User: The target is the signal recognition particle 19 kDa protein from Pyrococcus abyssi. Its site mixes greasy side chains with charged and polar ones, so a nanobody must cover the former without leaving the latter short of partners.

Target sequence: MSKFVIWTSELDSRLSKKYGRVVPRNLAVERPSIEEIEEAAKSLGFKVLQVEREKLNPKLSGIDEDLRTYGRIIIESPYGKAKTLKIIAQKIRELRRRR

Starting nanobody: QVQLQESGGGLVQAGGSLRLSCAASGRSISDYNMGWYRQAPGKEREFVATILITGVTLYADSVKGRFTISRDNAKNTVYLQMNSLKPEDTAVYYCAASGDLPFIGSRYSASGIDYWGQGTQVTVSS

Folding the sequences together gives this model.
């Protein structure tokens, strides 16, 4: 089990890797909310330790206001951070299709 | 509407290798998270490996580093390469497919699987 922080910016297809995106753009999602990440993590069985909705990733401090995205979540996962982000992004897409 | 047929099982000595195949028909495997589960006598069916729609691979801790899942979308087939086999790997191995990601965070659940194969026996002798 590994514990790590996930920022909304790390899955956001609108952002470059320079500004903190970790998931490859074709696997990322547009404007993911912290609520979407939390819902996806819980439905997959990842343990959610903490949700901080107002936090801004320091990598975004100089970015245009319309590209700013807030929030981070601390989770436990049996996988590495990079794989976990891709899994969460896939689940968000599944959840969005059902709406 | 998806049929899955496993092959490649058999008897092998400890330390040996086997390659399982799962041929799918009815639908393209590119639309599914594909996986392998196994069941030893008197035990519940347990997760072995999955390859997600995105290409992400996940493994049970007991097989990590020894087993490799892969797929060939053109042949509509999923593979499980099993190396360094141990007697505790003895089980019926089942191919599995799911359209949505199953519960995978703490313990994999077989209850989220949409389609199962009929299984192939793997026996590892000491």
């Amino acid at each position: 089990m590994s514990k790590f922080v996930i920022w909304t910016s790390e899955l956001d297809s609108r952002l470059s890797k320079k500004y903190g995106r970790v998931v490859p753009r074709n696997l990322a999602v547009e404007r993911p909310s912290i609520e979407e990440i939390e819902e996806a993590a819980k439905s997959l069985g990842f343990k959610v330790l903490q949700v901080e909705r107002e936090k801004l990733n320091p990598k975004l401090s100089g970015i245009d206001e319309d590209l700013r995205t807030y929030g981070r979540i601390i989770i436990e996962s049996p996988y590495g951070k990079a794989k976990t982000l891709k899994i969460i992004a896939q689940k968000i897409r599944e959840l969005r299709r059902r709406r | 509407q998806v049929q899955l047929q496993e092959s490649g099982g058999g008897l092998v000595q400890a330390g040996g290798s086997l390659r399982l195949s799962c041929a799918a028909s009815g639908r393209s495997i590119s639309d599914y998270n594909m996986g392998w589960y196994r069941q030893a006598p008197g035990k519940e069916r347990e997760f072995v490996a999955t390859i997600l729609i995105t290409g992400v691979t996940l493994y049970a801790d007991s097989v990590k580093g020894r087993f490799t899942i892969s797929r060939d979308n053109a042949k509509n087939t999923v593979y499980l390469q099993m190396n360094s086999l141990k007697p505790e790997d003895t089980a019926v191995y089942y191919c599995a497919a799911s359209g949505d990601l199953p519960f995978i965070g703490s313990r994999y659940s077989a209850s989220g699987i949409d389609y199962w194969g009929q299984g192939t026996q793997v026996t590892v002798s000491s």

How does the starting design meet that problem?

Reply: All structures and binding outcomes here are computed predictions, with nothing measured experimentally. Numbering runs sequentially along each chain, not by an antibody scheme, and edits always refer to the binder.

The binder's CDR2 lies along the target helix bearing K83, K86, I87 and Q90. In CDR3, L101 and I104 cover target L44 and I87, the backbones of I104 and G105 hydrogen-bond to that of L44, and D100 pairs with target R98.

User: What does T54Q+L101T+G105E do?

Reply: This candidate comes out far behind the start in the prediction. Binder T101 keeps hydrogen bonds but loses leucine's packing against target I87, Q90, K91 and E94. Binder E105 gives up the backbone bond to target L44, while Q54 stays against target L27 and Q90. The CDR3 losses are plausible causes, though no edit is isolated.

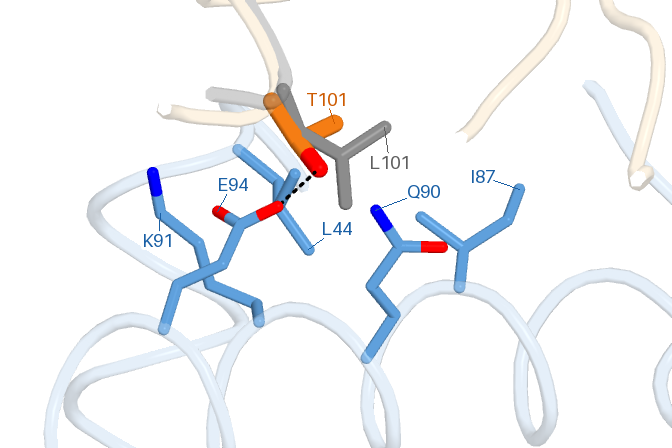
L101T beside target L44, I87, Q90, K91 and E94, with the old side chain gray, the new one orange and target residues blue. Only one of the repeated predictions is pictured each time, with dashes for its possible hydrogen bonds; the discussion ignores those that don't recur across predictions.

User: And T54I+D100E+F103L+S111D?

Reply: It is inferior to the start by the score. Binder I54 adds contact with target K86, E100 keeps the salt bridge, and L103 retains target L44 but loses G45. Binder position 111 has no lasting contact either way. These small shifts single out no cause.

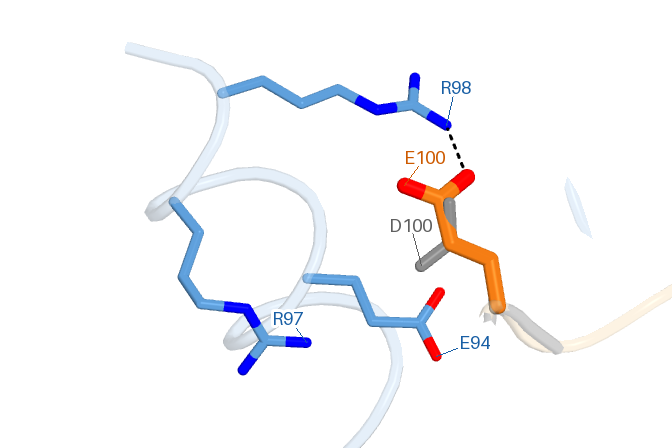
D100E with target E94, R97 and R98.

User: What about T54V+P102G+F103L?

Reply: It comes out ahead in the prediction and becomes the working design. Valine replaces threonine's hydroxyl with a methyl, keeping target L27 and Q90 while adding K86 and a backbone hydrogen bond to Q90. A nonpolar group may suit the leucine and the carbon stems of those polar residues. Binder L52 and V56 gain target I87 as L101 loses it, while G102 and L103 only graze the target around L44. The three edits share the credit.

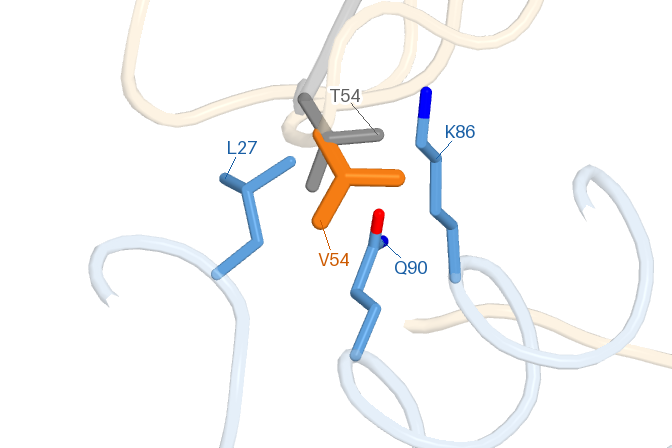
T54V among target L27, K86 and Q90.

User: How does V56H+I104V+S106N fare?

Reply: It is computed to be strongly unfavorable, and the binder can no longer be placed reliably. Previously, binder V56 rests against target K83, K86 and I87, and I104 against L44 and I87, while S106 skims target G45. A polar ring and a shortened side chain may disrupt both nonpolar patches at once.

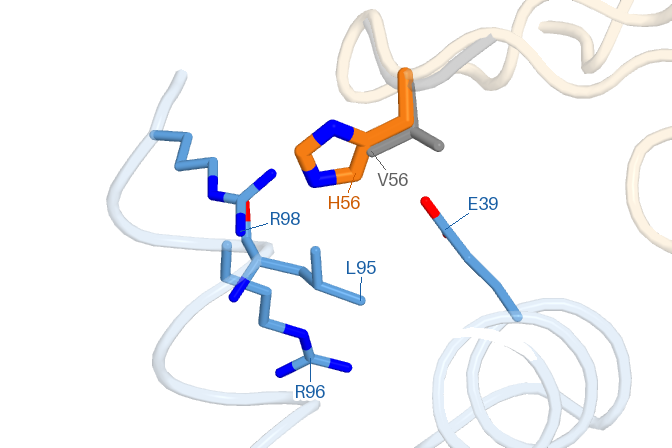
V56H with target E39, L95, R96 and R98, the old binder overlaid on the new pose.

User: What happens with N33L+L103W+G105V?

Reply: The prediction puts it far behind. Leucine at CDR1 position 33 cannot make asparagine's hydrogen bond to target Q90, and binder W103 finds no stable partner. Binder V105 touches target L44 but loses glycine's backbone bond, perhaps because a side chain distorts the loop there.

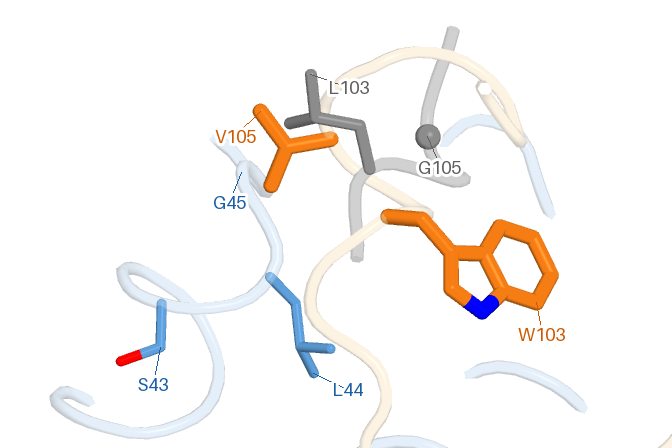
G105V and L103W with target S43, L44 and G45, the old binder overlaid on the new pose.

User: What does D100E do alone?

Reply: It is probably inferior by the score and is not kept. Aspartate bridges to target R97 and R98, whereas the longer glutamate pairs only with R98, although it escapes the like charge of target E94. Binder L58 also loses target I87, and L101 its packing against target K91.

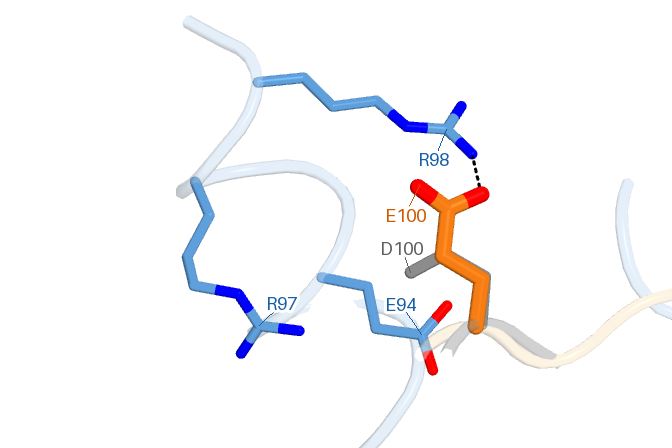
D100E near target E94, R97 and R98.

User: And Y108L?

Reply: This edit comes out slightly ahead in the prediction and joins the working design. The CDR3 tyrosine, hydrogen-bonded to target Y79 at the start, has no persistent contact by this stage, and leucine merely brushes Y79. Binder L58 loses target I87, and D100 loses target R97, so the contacts do not explain the gain.

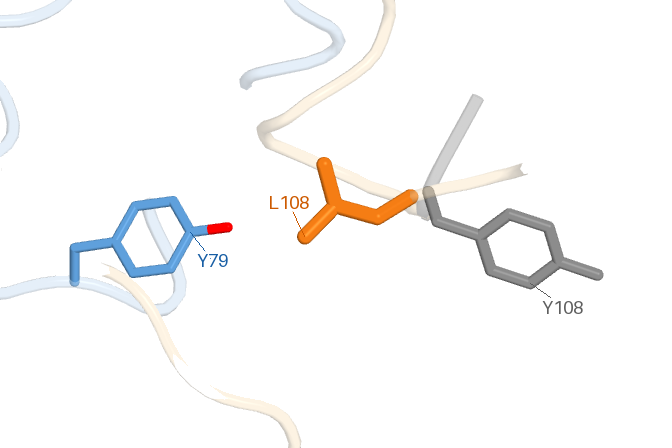
Y108L beside target Y79.

User: How about Y32V+S98R+D100E?

Reply: It is about level by the score, so the working design stays. Binder positions 32 and 98 hold no regular contact before or after, and E100 keeps aspartate's partners. Binder G105 trades its backbone bond with target L44 for one with Y79.

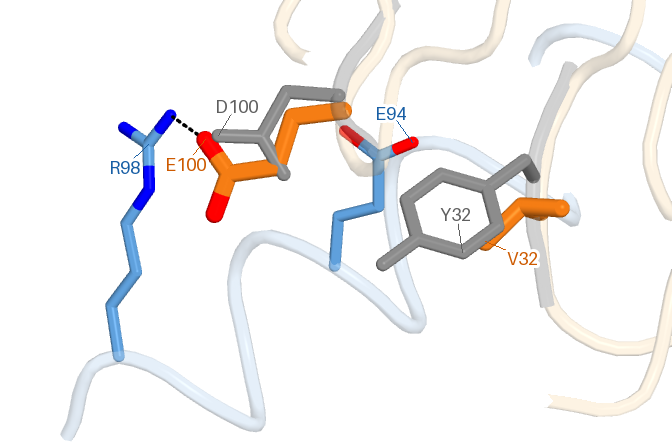
D100E and Y32V with target E94 and R98.

User: What comes of L52H+V54L+I104K+L108Y?

Reply: This candidate is far inferior by the score, with no dependable placement on the target. In the working design, binder L52, V54 and I104 cover target I87, L27 and L44, respectively. Histidine and lysine would bring polarity and charge onto that greasy surface, a likely cost that cannot be separated from the other two edits.

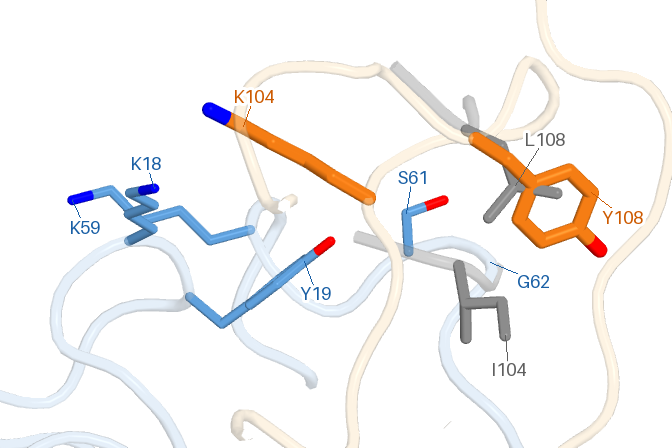
I104K and L108Y with target K18, Y19, K59, S61 and G62, the old binder overlaid on the new pose.

User: And G99K?

Reply: It is computed to be unfavorable. The CDR3 glycine grazes target E94, and lysine only skims E94 and R97, forming no salt bridge. Binder I104 exchanges its backbone bond to target Y79 for packing, suggesting that the loop shifts to accommodate the side chain.

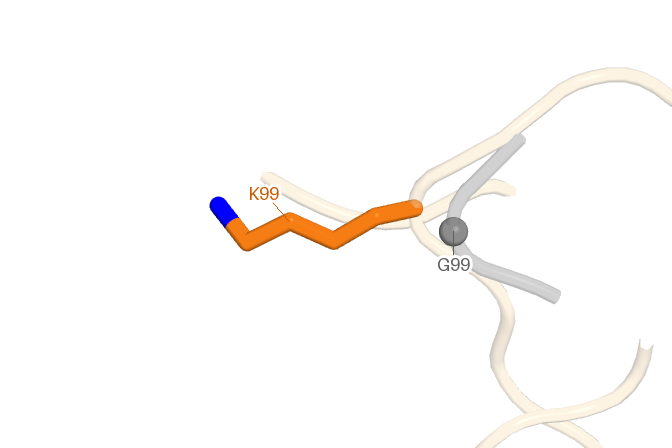
G99K, with no target residue near enough to draw.

User: What does D100E+S106R+R107L+A110P give?

Reply: The prediction is essentially unchanged, and the edits are not kept. Binder E100 preserves the bridge to target R98, R106 loses serine's contact with target G45, and positions 107 and 110 remain unengaged. Binder I104 gains packing with target F46 and Y79, possibly offsetting lost backbone bonds to Y79 and L44.

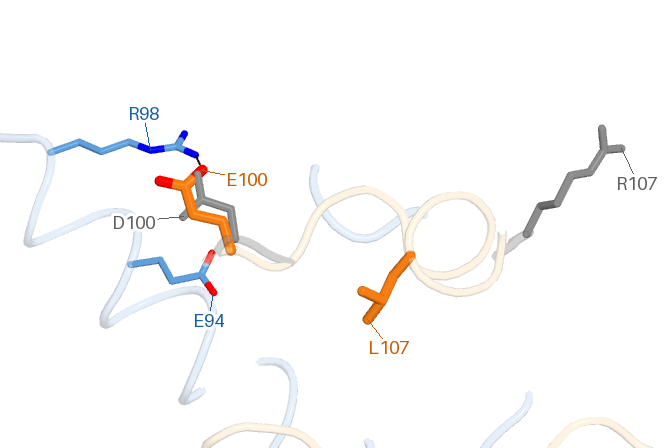
D100E and R107L with target E94 and R98.

User: How does I53Y+D100N+L101E+S106R compare?

Reply: It falls far behind in the prediction, leaving the binder's position uncertain. Binder I53 previously contacts target Q90, and L101 lies against target L44, Q90 and K91. Glutamate at 101 would put a charge into that packed spot near target E94, while N100 cannot form a salt bridge. Either could contribute.

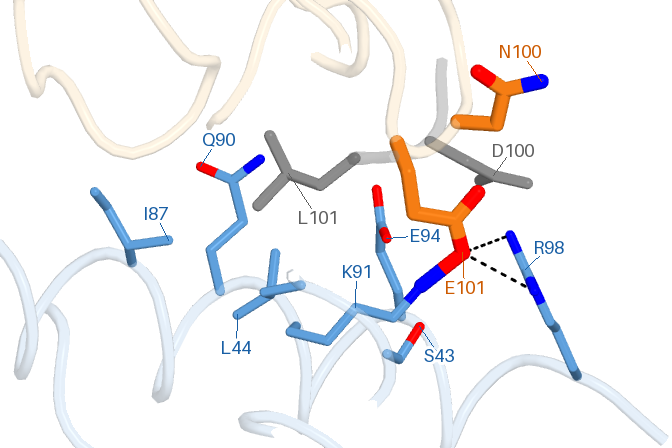
L101E and D100N with target S43, L44, I87, Q90, K91, E94 and R98.

User: And D100H+L101K+I104S+G105A?

Reply: It is computed to be highly unfavorable, and no trustworthy arrangement emerges. The edits remove the acid facing target R98 and alter three binder residues that hold target L44. Losing both nonpolar side chains plausibly undermines CDR3, but individual effects are unknown.

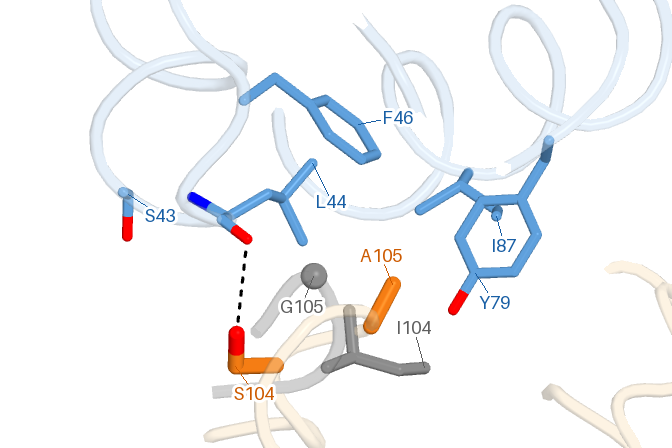
G105A and I104S with target S43, L44, F46, Y79 and I87, the old binder overlaid on the new pose.

User: What about I29V+D100E+G112A?

Reply: It comes out behind in the prediction. Binder positions 29 and 112 have no sustained target contact, and E100 still pairs with target R98. The cost may be indirect, since binder I53 loses its packing against target Q90 and G105 its bond to target L44, despite new packing elsewhere.

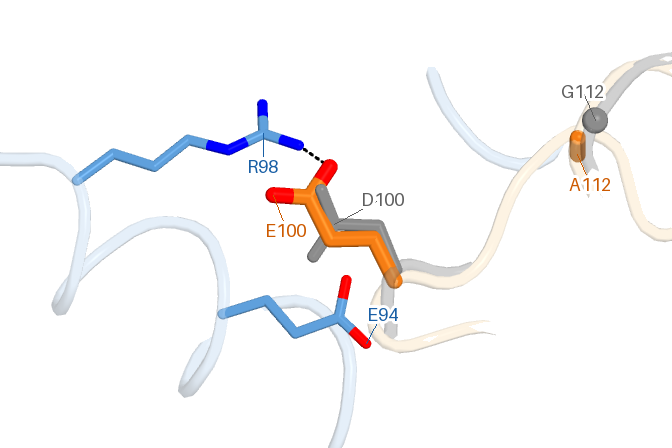
D100E and G112A with target E94 and R98.

User: What does D100E alone do now that the binder carries L108?

Reply: It roughly ties by the score and is not adopted. Glutamate stays beside target E94 but loses the bridge to target R98, while binder L58 gains target I87 and I104 gains F46. These changes may cancel. Aspartate here already lacks the bridge to target R97, perhaps leaving less to lose than before.

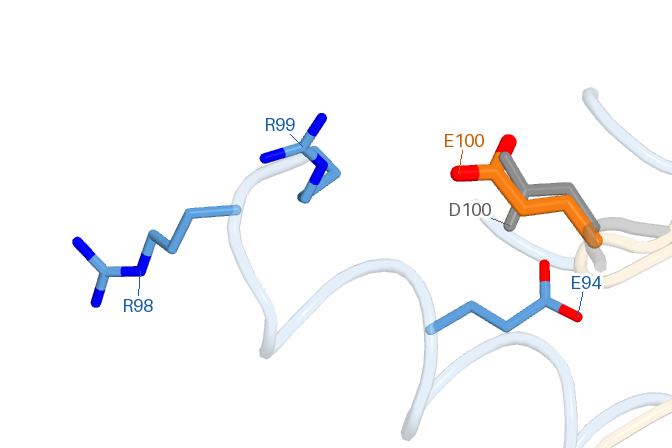
D100E with target E94, R98 and R99.

User: How does I53Y+V54T+S106P do?

Reply: By the score it is far inferior. Binder Y53 and T54 form hydrogen bonds to target E94 and Q90, respectively, but both lose their backbone bonds to Q90, and T54 lacks valine's contact with K86. Binder P106 meets target P78 instead of G45, and G105 loses its bond to target L44. The new polar contacts apparently do not compensate.

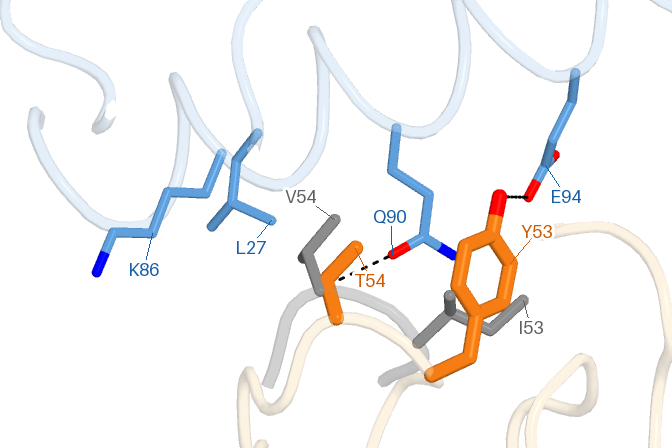
V54T and I53Y with target L27, K86, Q90 and E94.

User: And V54I?

Reply: This edit is computed to be strongly unfavorable. Isoleucine keeps valine's contacts with target L27, K86 and Q90, but binder I53 loses its hold on Q90 and V56 loses target I87. The extra carbon seems to push neighboring CDR2 residues off the helix.

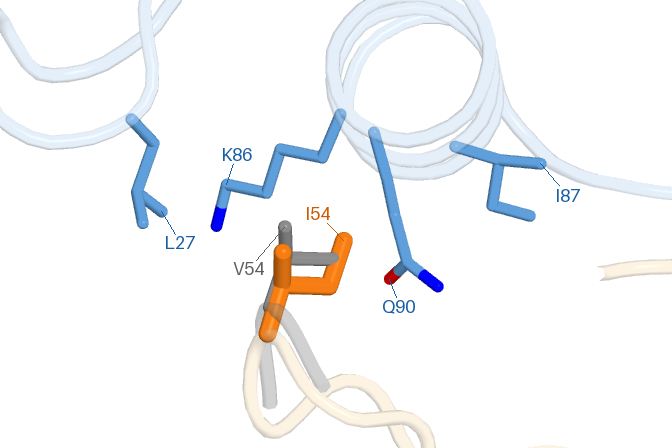
V54I among target L27, K86, I87 and Q90.

User: What does S98R+D100E+S106R+A110P do?

Reply: It is superior by the score and becomes the working design. Binder E100 keeps the bridge to target R98, and R106 rests against target G45 as serine does. The binder's own R98 and P110 make no lasting contact, and L101 loses a backbone bond to target K91. The contacts leave the gain unexplained, and each edit also appears in a candidate that only ties.

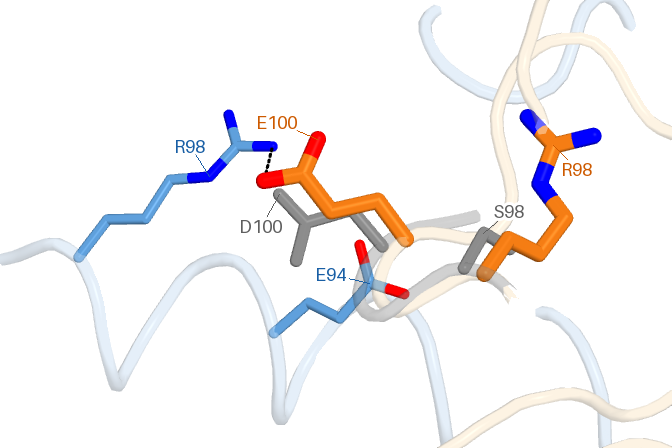
Binder edits D100E and S98R with target E94 and R98.

User: Which design is best overall?

Reply: The one carrying T54V+S98R+D100E+P102G+F103L+S106R+Y108L+A110P comes out far ahead of the start in the prediction, with a confidently modelled interface.

Final sequence: QVQLQESGGGLVQAGGSLRLSCAASGRSISDYNMGWYRQAPGKEREFVATILIVGVTLYADSVKGRFTISRDNAKNTVYLQMNSLKPEDTAVYYCAARGELGLIGRRLSPSGIDYWGQGTQVTVSS

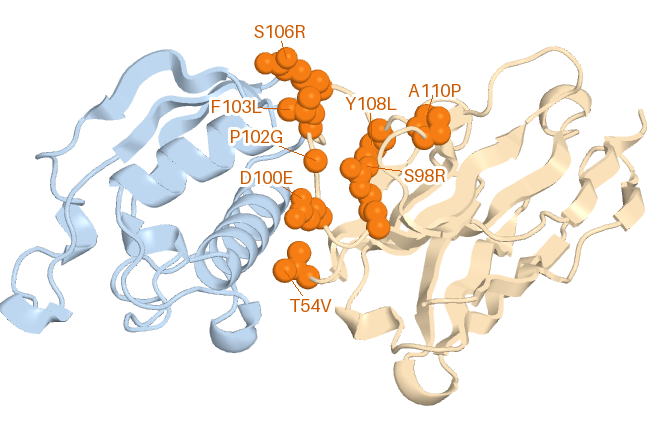
The whole final complex, with the target pale blue, the binder pale orange and side chains that differ from the start as orange spheres.

User: What does this target want from a binder?

Reply: The predictions favor closely fitted nonpolar side chains supported by backbone hydrogen bonds. In CDR2, binder L52, I53, V54 and V56 cover the target helix from K83 to Q90, with L58 against target Y79 and CDR1's N33 bonding to Q90. Size matters at binder position 54, where valine is strongly preferred to isoleucine.

In CDR3, they favor leucine at 101 and isoleucine at 104 around target L44, with glycine at 105 bonding to its backbone, although that evidence comes from combined edits. An acid at binder position 100 faces target R98, and the choice of aspartate or glutamate depends on the surrounding sequence. Peripheral binder positions 98, 106, 108 and 110 allow more variation.

The predictions argue against extra bulk at binder position 54 and lysine at 99. They also disfavor combinations that put polar or charged side chains at 52, 56, 101 or 104, or that replace G105.